Editing a minibinder against a bacterial thioredoxin family protein

The target is a bacterial thioredoxin family protein: MKVTIQYFEGCPHWRIADARLRSVLRDLSRNDVHVSLELIESPDHAARVGFHGSPTVLVDGRDPFATGAEPGGMTCRVYATEEGRQGAPTEAQLRTLFTDDKVRNPPN

The starting binder is: SIKLVPRRIFKLGKDEFFAIDKKGNRYHIRRSFVDPRYWILALLDKNGEIDMAQKITKKQFERLKQ

All structures and binding changes here are a computational model's predictions, not observations.

The first variant makes the edit Ile50Pro. The binder's Ile50 lies in a loop, resting against target Pro12 and forming a backbone hydrogen bond with target His13. How does predicted binding compare with the baseline, the best design so far?

Prediction: It binds worse, and the starting design remains the baseline. The variant cannot be placed reliably on the target. Proline lacks a backbone NH and restricts the loop, which may disturb the bond to His13.

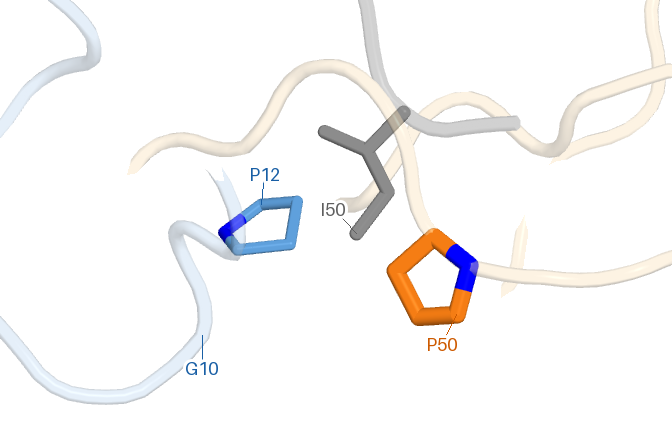
Ile50Pro near target Gly10 and Pro12, with the old side chain gray, the new one orange and target residues blue. Only one of the repeated predictions is pictured each time, with dashes for its possible hydrogen bonds; the discussion ignores those that don't recur across predictions.

The next variant combines Phe33Asp, Asp51Leu and Gln54His. In the binder, loop residue Phe33 hydrogen-bonds through its backbone to target Glu9. On the fifth strand, Asp51 grazes target His13 and Cys76, and Gln54 lies against target Thr75. Is the variant expected to hold on as well as before?

Prediction: No, it holds on less well, so the edits are dropped. Its position on the target is uncertain, and no single edit can be blamed.

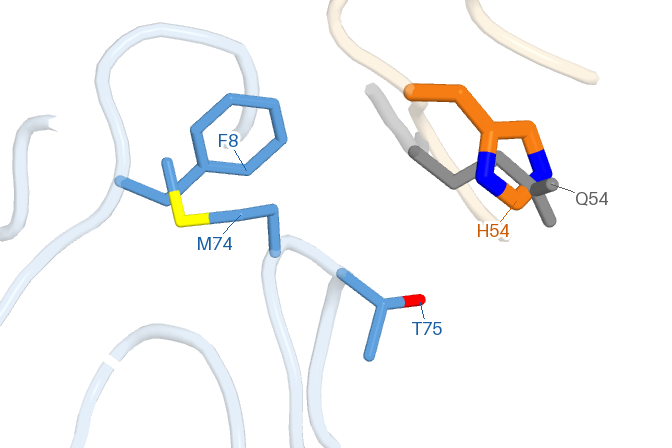
Gln54His beside target Phe8, Met74 and Thr75.

Now take Arg30Ile, Phe33His and Tyr38Val. The binder's Arg30, on the third strand, forms a salt bridge with target Glu9, the partner of Phe33's backbone. Its loop residue Tyr38 leans on target Pro43. Does the modelled grip tighten?

Prediction: Seemingly not; it loosens greatly, and the baseline stands. No dependable bound structure emerges. Isoleucine cannot form the salt bridge and valine offers Pro43 less surface, so either or both could contribute.

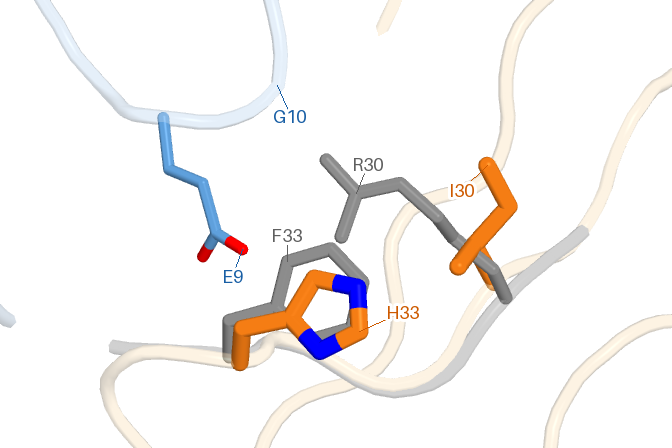
Phe33His and Arg30Ile near target Glu9 and Gly10, superimposed on the baseline pose.

Imagine a binder that differs from the baseline only by Arg30Lys, which changes the group that pairs with target Glu9. How would its predicted affinity compare?

Prediction: Lower affinity, so arginine stays. The binding geometry is unresolved. Lysine keeps the positive charge, which suggests that Glu9 also benefits from arginine's longer reach and flat group of hydrogen-bond donors.

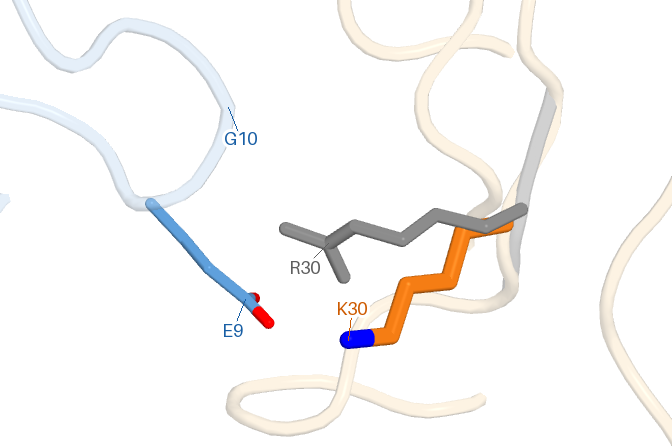
Arg30Lys beside target Glu9 and Gly10.

The binder's Met52, on the fifth strand, nestles against target Cys76 and Val78. True or false: with Met52Ser, the binder is no longer predicted to bind as well as the baseline.

Prediction: True, it binds far less well, and methionine is kept. The model finds no convincing placement. Short, polar serine probably cannot cover the nonpolar patch that methionine reaches.

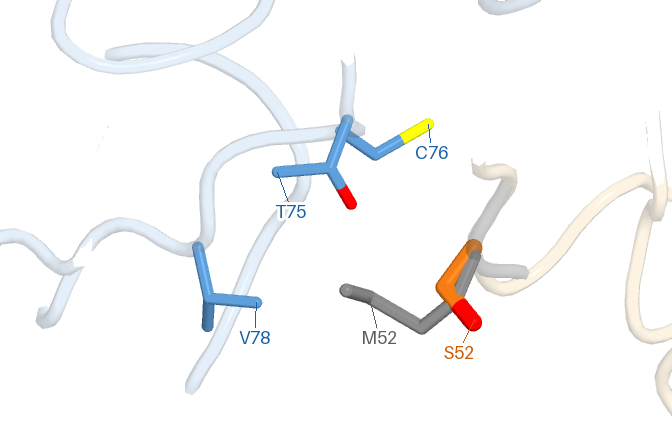
Met52Ser near target Thr75, Cys76 and Val78, superimposed on the baseline pose.

Another variant pairs Phe33Arg with Gln54Met. The binder's Phe33 meets target Glu9 through its backbone, while Gln54 rests on target Thr75. Following these edits, how does predicted binding compare?

Prediction: It binds better, and both edits enter the baseline. Arg33 keeps the backbone bond and Met54 still rests on Thr75. The contacts are unchanged, so they do not explain the gain or show which edit supplies it.

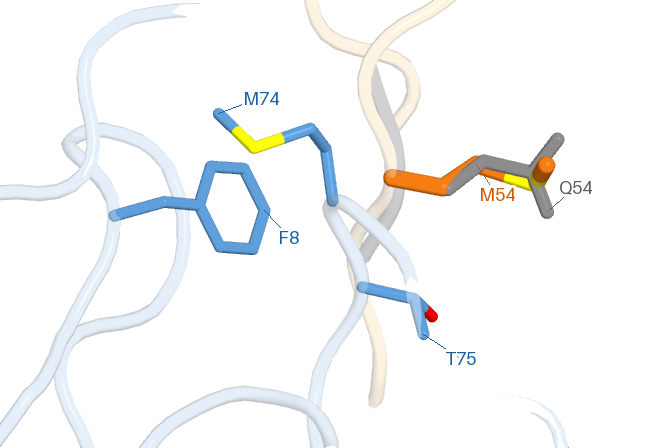
Gln54Met beside target Phe8, Met74 and Thr75.

Next come Ser32Asn, Arg37Leu and Lys55Gln. In the binder's loop, Ser32 hydrogen-bonds to target Glu9 and Arg37 brushes target Ser42. Lys55, on the fifth strand, touches target Phe8 and Met74, bonds to the backbone of target Glu41, and pairs backbone to backbone with Met74. Is this variant expected to hold on as well as before?

Prediction: Yes, and even better, so all three edits are carried forward. Gln55 retains only the Met74 contacts, Asn32 hardly reaches Glu9, and Leu37 has no lasting partner. The binder's Ile40 trades contact with Glu9 for Phe8, and its Arg33 and Val34 lose their backbone bonds to Glu9. These changes, mostly losses, do not account for the improvement.

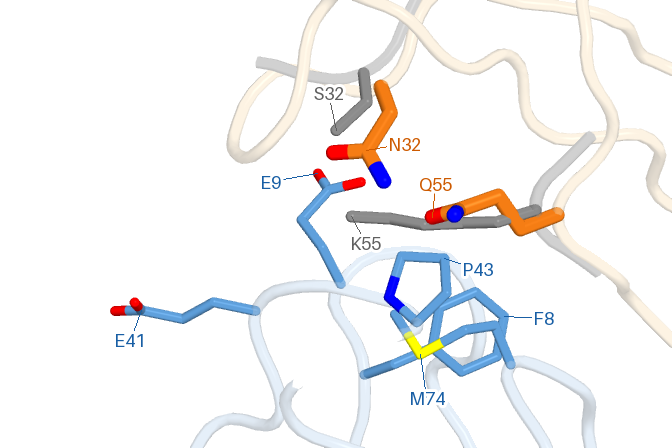
Lys55Gln and Ser32Asn with target Phe8, Glu9, Glu41, Pro43 and Met74.

The edit Asn32Ser returns the original residue to a loop position where asparagine only skims target Glu9. Does this variant hold on more tightly in the model?

Prediction: Seemingly yes, and it becomes the baseline. Ser32 hydrogen-bonds to Glu9 again and the binder's Arg33 regains its backbone bond there, although its Val34 loses touch with target Leu39. A small hydroxyl side chain probably lets the loop settle around the carboxylate.

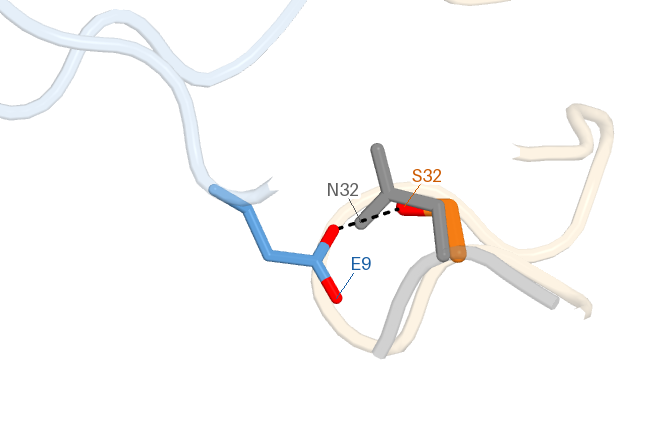
Asn32Ser beside target Glu9.

Imagine adding Ser32Phe and Ala53Gly. The binder's Ser32 bonds to target Glu9, while Ala53, on the fifth strand, makes backbone hydrogen bonds with target Thr75 and Cys76. How would predicted affinity compare?

Prediction: Much lower affinity, and neither edit is kept. The complex is too uncertain to read contacts from. Phenylalanine removes the hydroxyl and glycine may make the strand too flexible, but their effects cannot be separated.

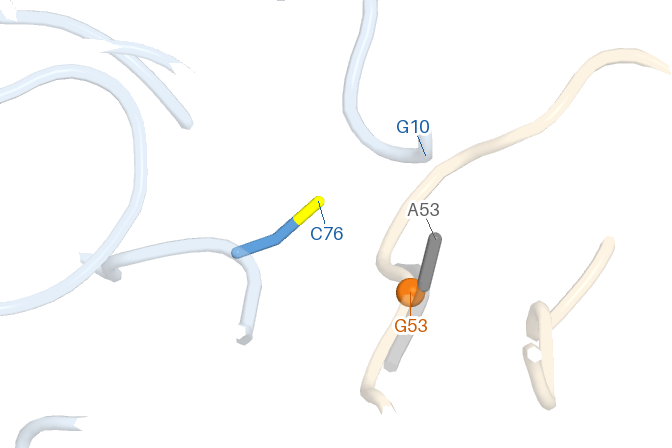
Ala53Gly near target Gly10 and Cys76.

The binder's Ile40, on the fourth strand, sits against target Gly10. True or false: with Ile40Lys, predicted binding falls below the baseline.

Prediction: True, and by a wide margin, so isoleucine stays. No trustworthy pose is found. Glycine has no side chain and invites close packing, so lysine may bring a charge into a tight space better suited to a nonpolar group.

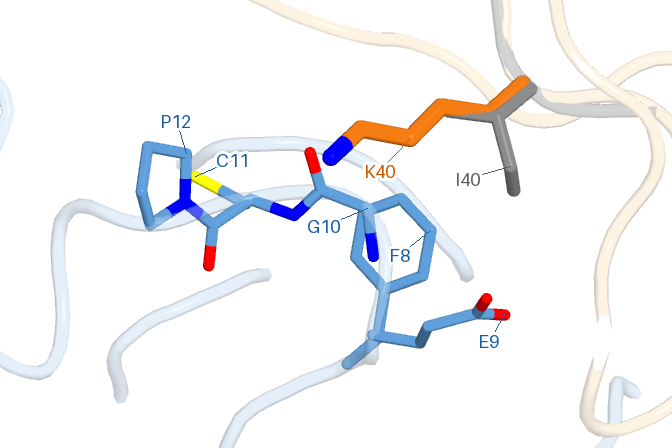
Ile40Lys near target Phe8 through Pro12, superimposed on the baseline pose.

Ala53Ile and Met54Leu alter neighbours on the binder's fifth strand. Ala53 bonds through its backbone to target Thr75 and Cys76, and Met54 lies on Thr75. How does predicted binding compare after these edits?

Prediction: It binds far worse, and the baseline is unchanged. The variant has no clear placement. Branched isoleucine could crowd the closely paired backbones, though a contribution from Leu54 is not excluded.

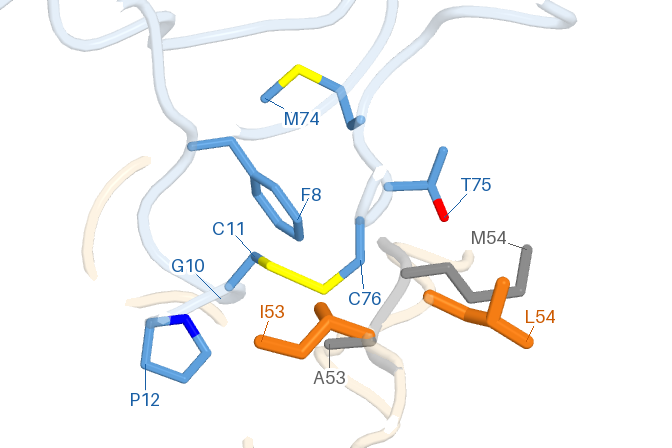
Ala53Ile and Met54Leu near target Phe8, Gly10, Thr75 and Cys76, superimposed on the baseline pose.

Ala19Gly removes a methyl group from the binder's second strand, at a position with no persistent target contact. Is the variant expected to hold on as well as before?

Prediction: Yes, about as well, and the baseline keeps alanine. Gly19 makes no steady contact either, so the interface probably changes little.

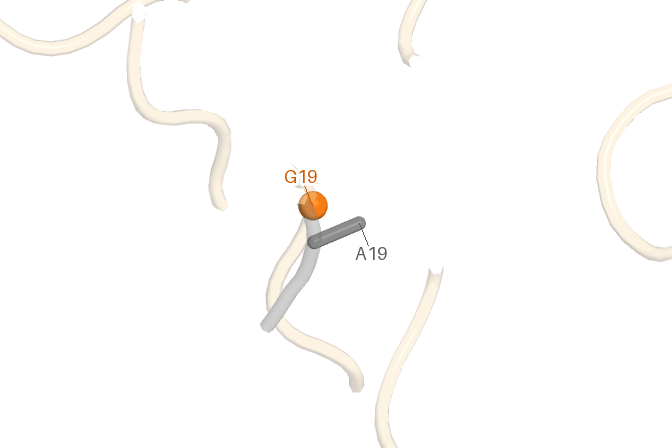
Ala19Gly, with no target residue close enough to draw.

Leu37Arg restores the starting residue in the binder's loop, where leucine has no regular contact with the target. Does the modelled grip tighten?

Prediction: Seemingly yes, and Arg37 joins the baseline. It only grazes target Ser42, but the binder's Val34 recovers its backbone bond to target Glu9, so the benefit may come through the loop's shape. With positions 32 and 37 both restored to advantage, Lys55Gln looks like the helpful member of the earlier trio.

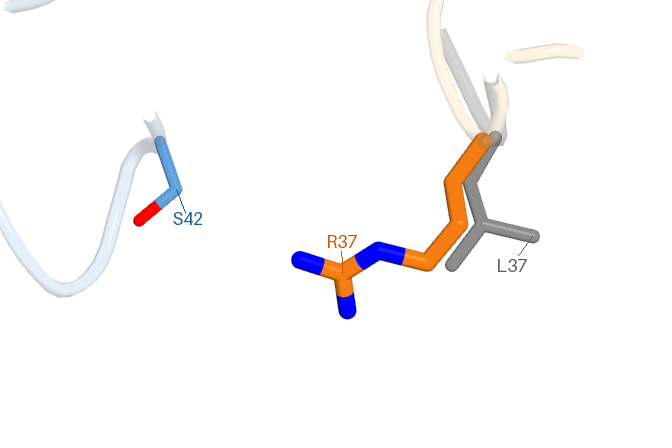
Leu37Arg beside target Ser42.

Imagine a version carrying Asp35Glu and Ala53Lys. The binder's loop residue Asp35 lightly touches target Glu41, Ser42 and Pro43, and Ala53 makes its backbone bonds to target Thr75 and Cys76. How would predicted affinity compare?

Prediction: Far lower affinity, so both edits are discarded. How it would sit on the target is unclear. A long, charged side chain may not fit at position 53, although Glu35 could share the blame.

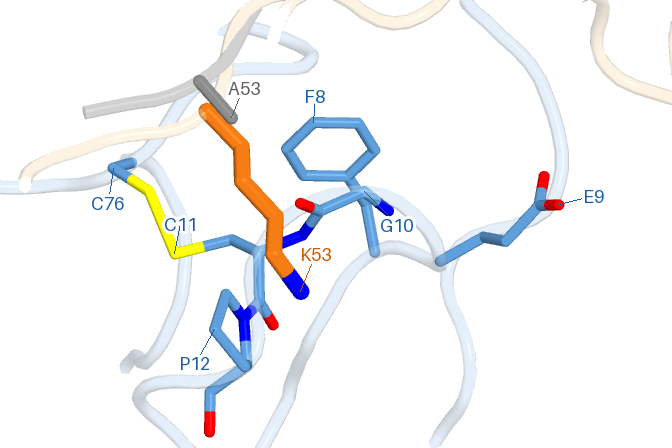
Ala53Lys near target Phe8 through Pro12 and Cys76, superimposed on the baseline pose.

Consider Arg33Asp, Arg37His and Gln55Leu. The binder's Arg33 bonds through its backbone to target Glu9, Arg37 brushes target Ser42, and Gln55 both touches target Met74 and pairs with its backbone. True or false: this variant is predicted to bind less well than the baseline.

Prediction: False; it binds about as well, and the baseline stays. Asp33 keeps the backbone bond but puts a negative charge near Glu9, and His37 has no stable contact. Leu55 keeps both Met74 interactions and also reaches target Phe8 and Pro43. The extra nonpolar contact may offset the repulsion, or each effect may simply be small.

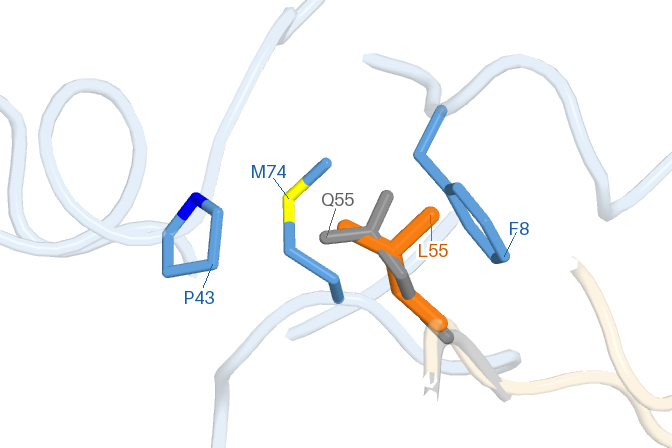
Gln55Leu among target Phe8, Pro43 and Met74.

Now take Val34Gln, Ile40Tyr and Ala53Trp. The binder's loop residue Val34 bonds through its backbone to target Glu9 and fits against Glu9, Leu39 and Glu41. Ile40 covers target Phe8, Glu9 and Gly10, and Ala53 bonds to target Thr75 and Cys76. How does predicted binding compare?

Prediction: It binds much worse, and the edits are set aside. The model cannot settle on a bound arrangement. All three enlarge side chains at close contacts, so crowding is plausible, with no one culprit identified.

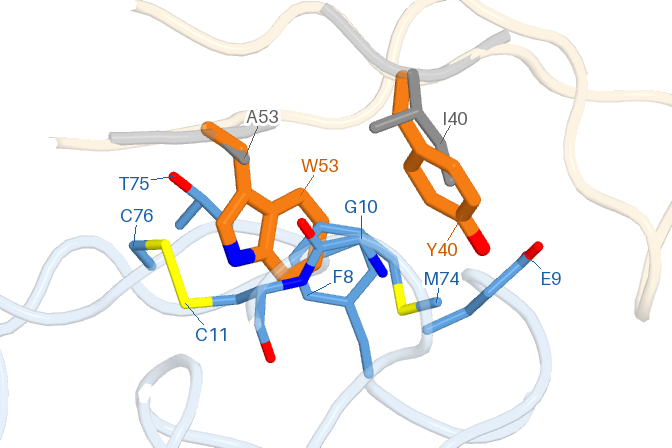
Ala53Trp and Ile40Tyr near target Phe8, Gly10, Thr75 and Cys76, superimposed on the baseline pose.

Met54Gln puts the original residue back where the binder's methionine lies against target Thr75. Is the variant expected to hold on as well as before?

Prediction: Yes, about as well, and Met54 remains in the baseline. Glutamine makes the same contact. This suggests that the earlier gain from Phe33Arg with Gln54Met owes more to position 33.

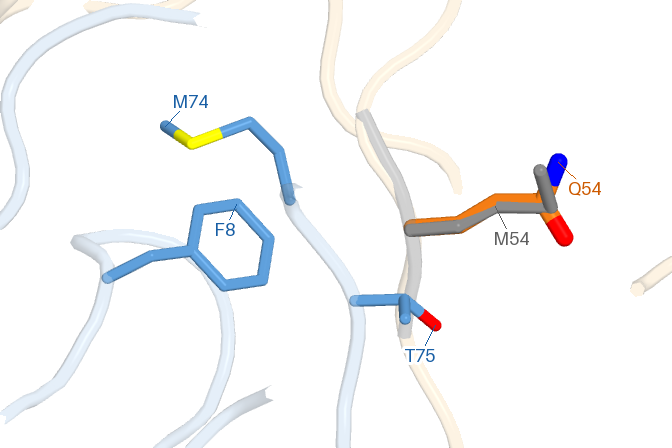
Met54Gln beside target Phe8, Met74 and Thr75.

Met54Trp places a large aromatic ring at that same contact with target Thr75. Does this variant hold on more tightly in the model?

Prediction: Seemingly not; its grip stays similar, and the baseline is retained. Trp54 rests on Thr75 and adds a hydrogen bond to it, with no evident benefit. The position probably has room for side chains of quite different sizes.

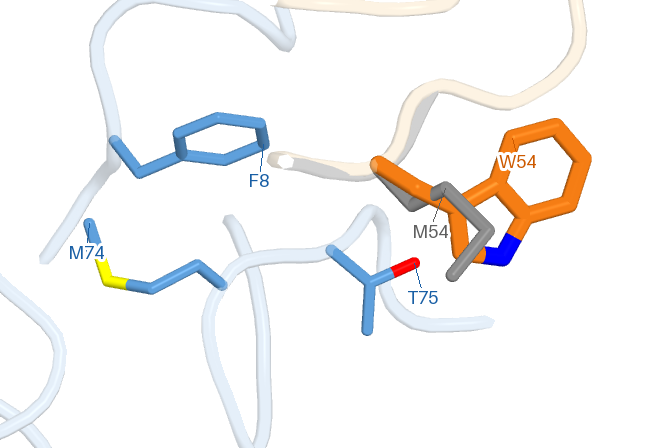
Met54Trp beside target Phe8, Met74 and Thr75.

The best design overall is the baseline reached with Leu37Arg. It differs from the start by Phe33Arg, Gln54Met and Lys55Gln, and is predicted to bind far better, with a confidently modelled interface.

Its sequence is: SIKLVPRRIFKLGKDEFFAIDKKGNRYHIRRSRVDPRYWILALLDKNGEIDMAMQITKKQFERLKQ

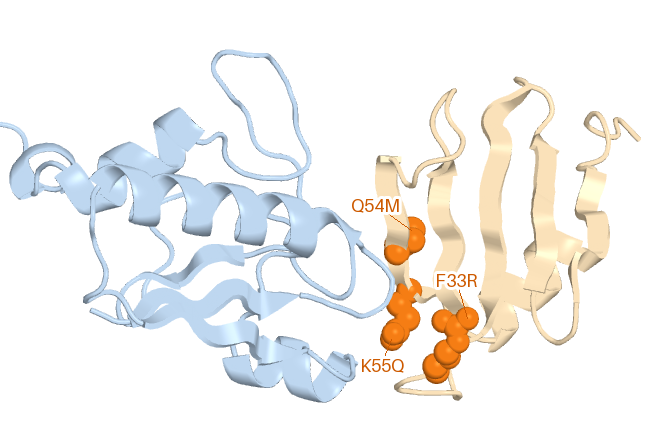
The final complex, with the target pale blue, the binder pale orange and side chains that differ from the start as orange spheres.

The predictions favor a binder that holds two stretches of this target. Around target Glu9, they favor arginine at binder position 30 for the salt bridge, serine at 32 for a hydrogen bond, and a loop whose backbone at 33 and 34 also engages the glutamate. Arginine does well at 33 and 37, though a need for positive charge there is not established. Nonpolar Ile40 covers target Phe8 through Gly10, while the binder's Val34, Tyr38 and Ile50 meet target Leu39, Pro43 and Pro12, respectively.

Along target Met74 through Val78, the predictions favor a strand bonded through its backbone at binder positions 53 and 55, with a long nonpolar side chain at 52. Alanine is the safest choice at 53: every replacement fares much worse, though always alongside other edits. Position 54 accepts methionine, glutamine or tryptophan, and glutamine appears preferable to lysine at 55.

The edits to avoid, by these predictions, are lysine at 30 or 40, proline at 50, serine at 52, and probably added bulk at 32 or 53.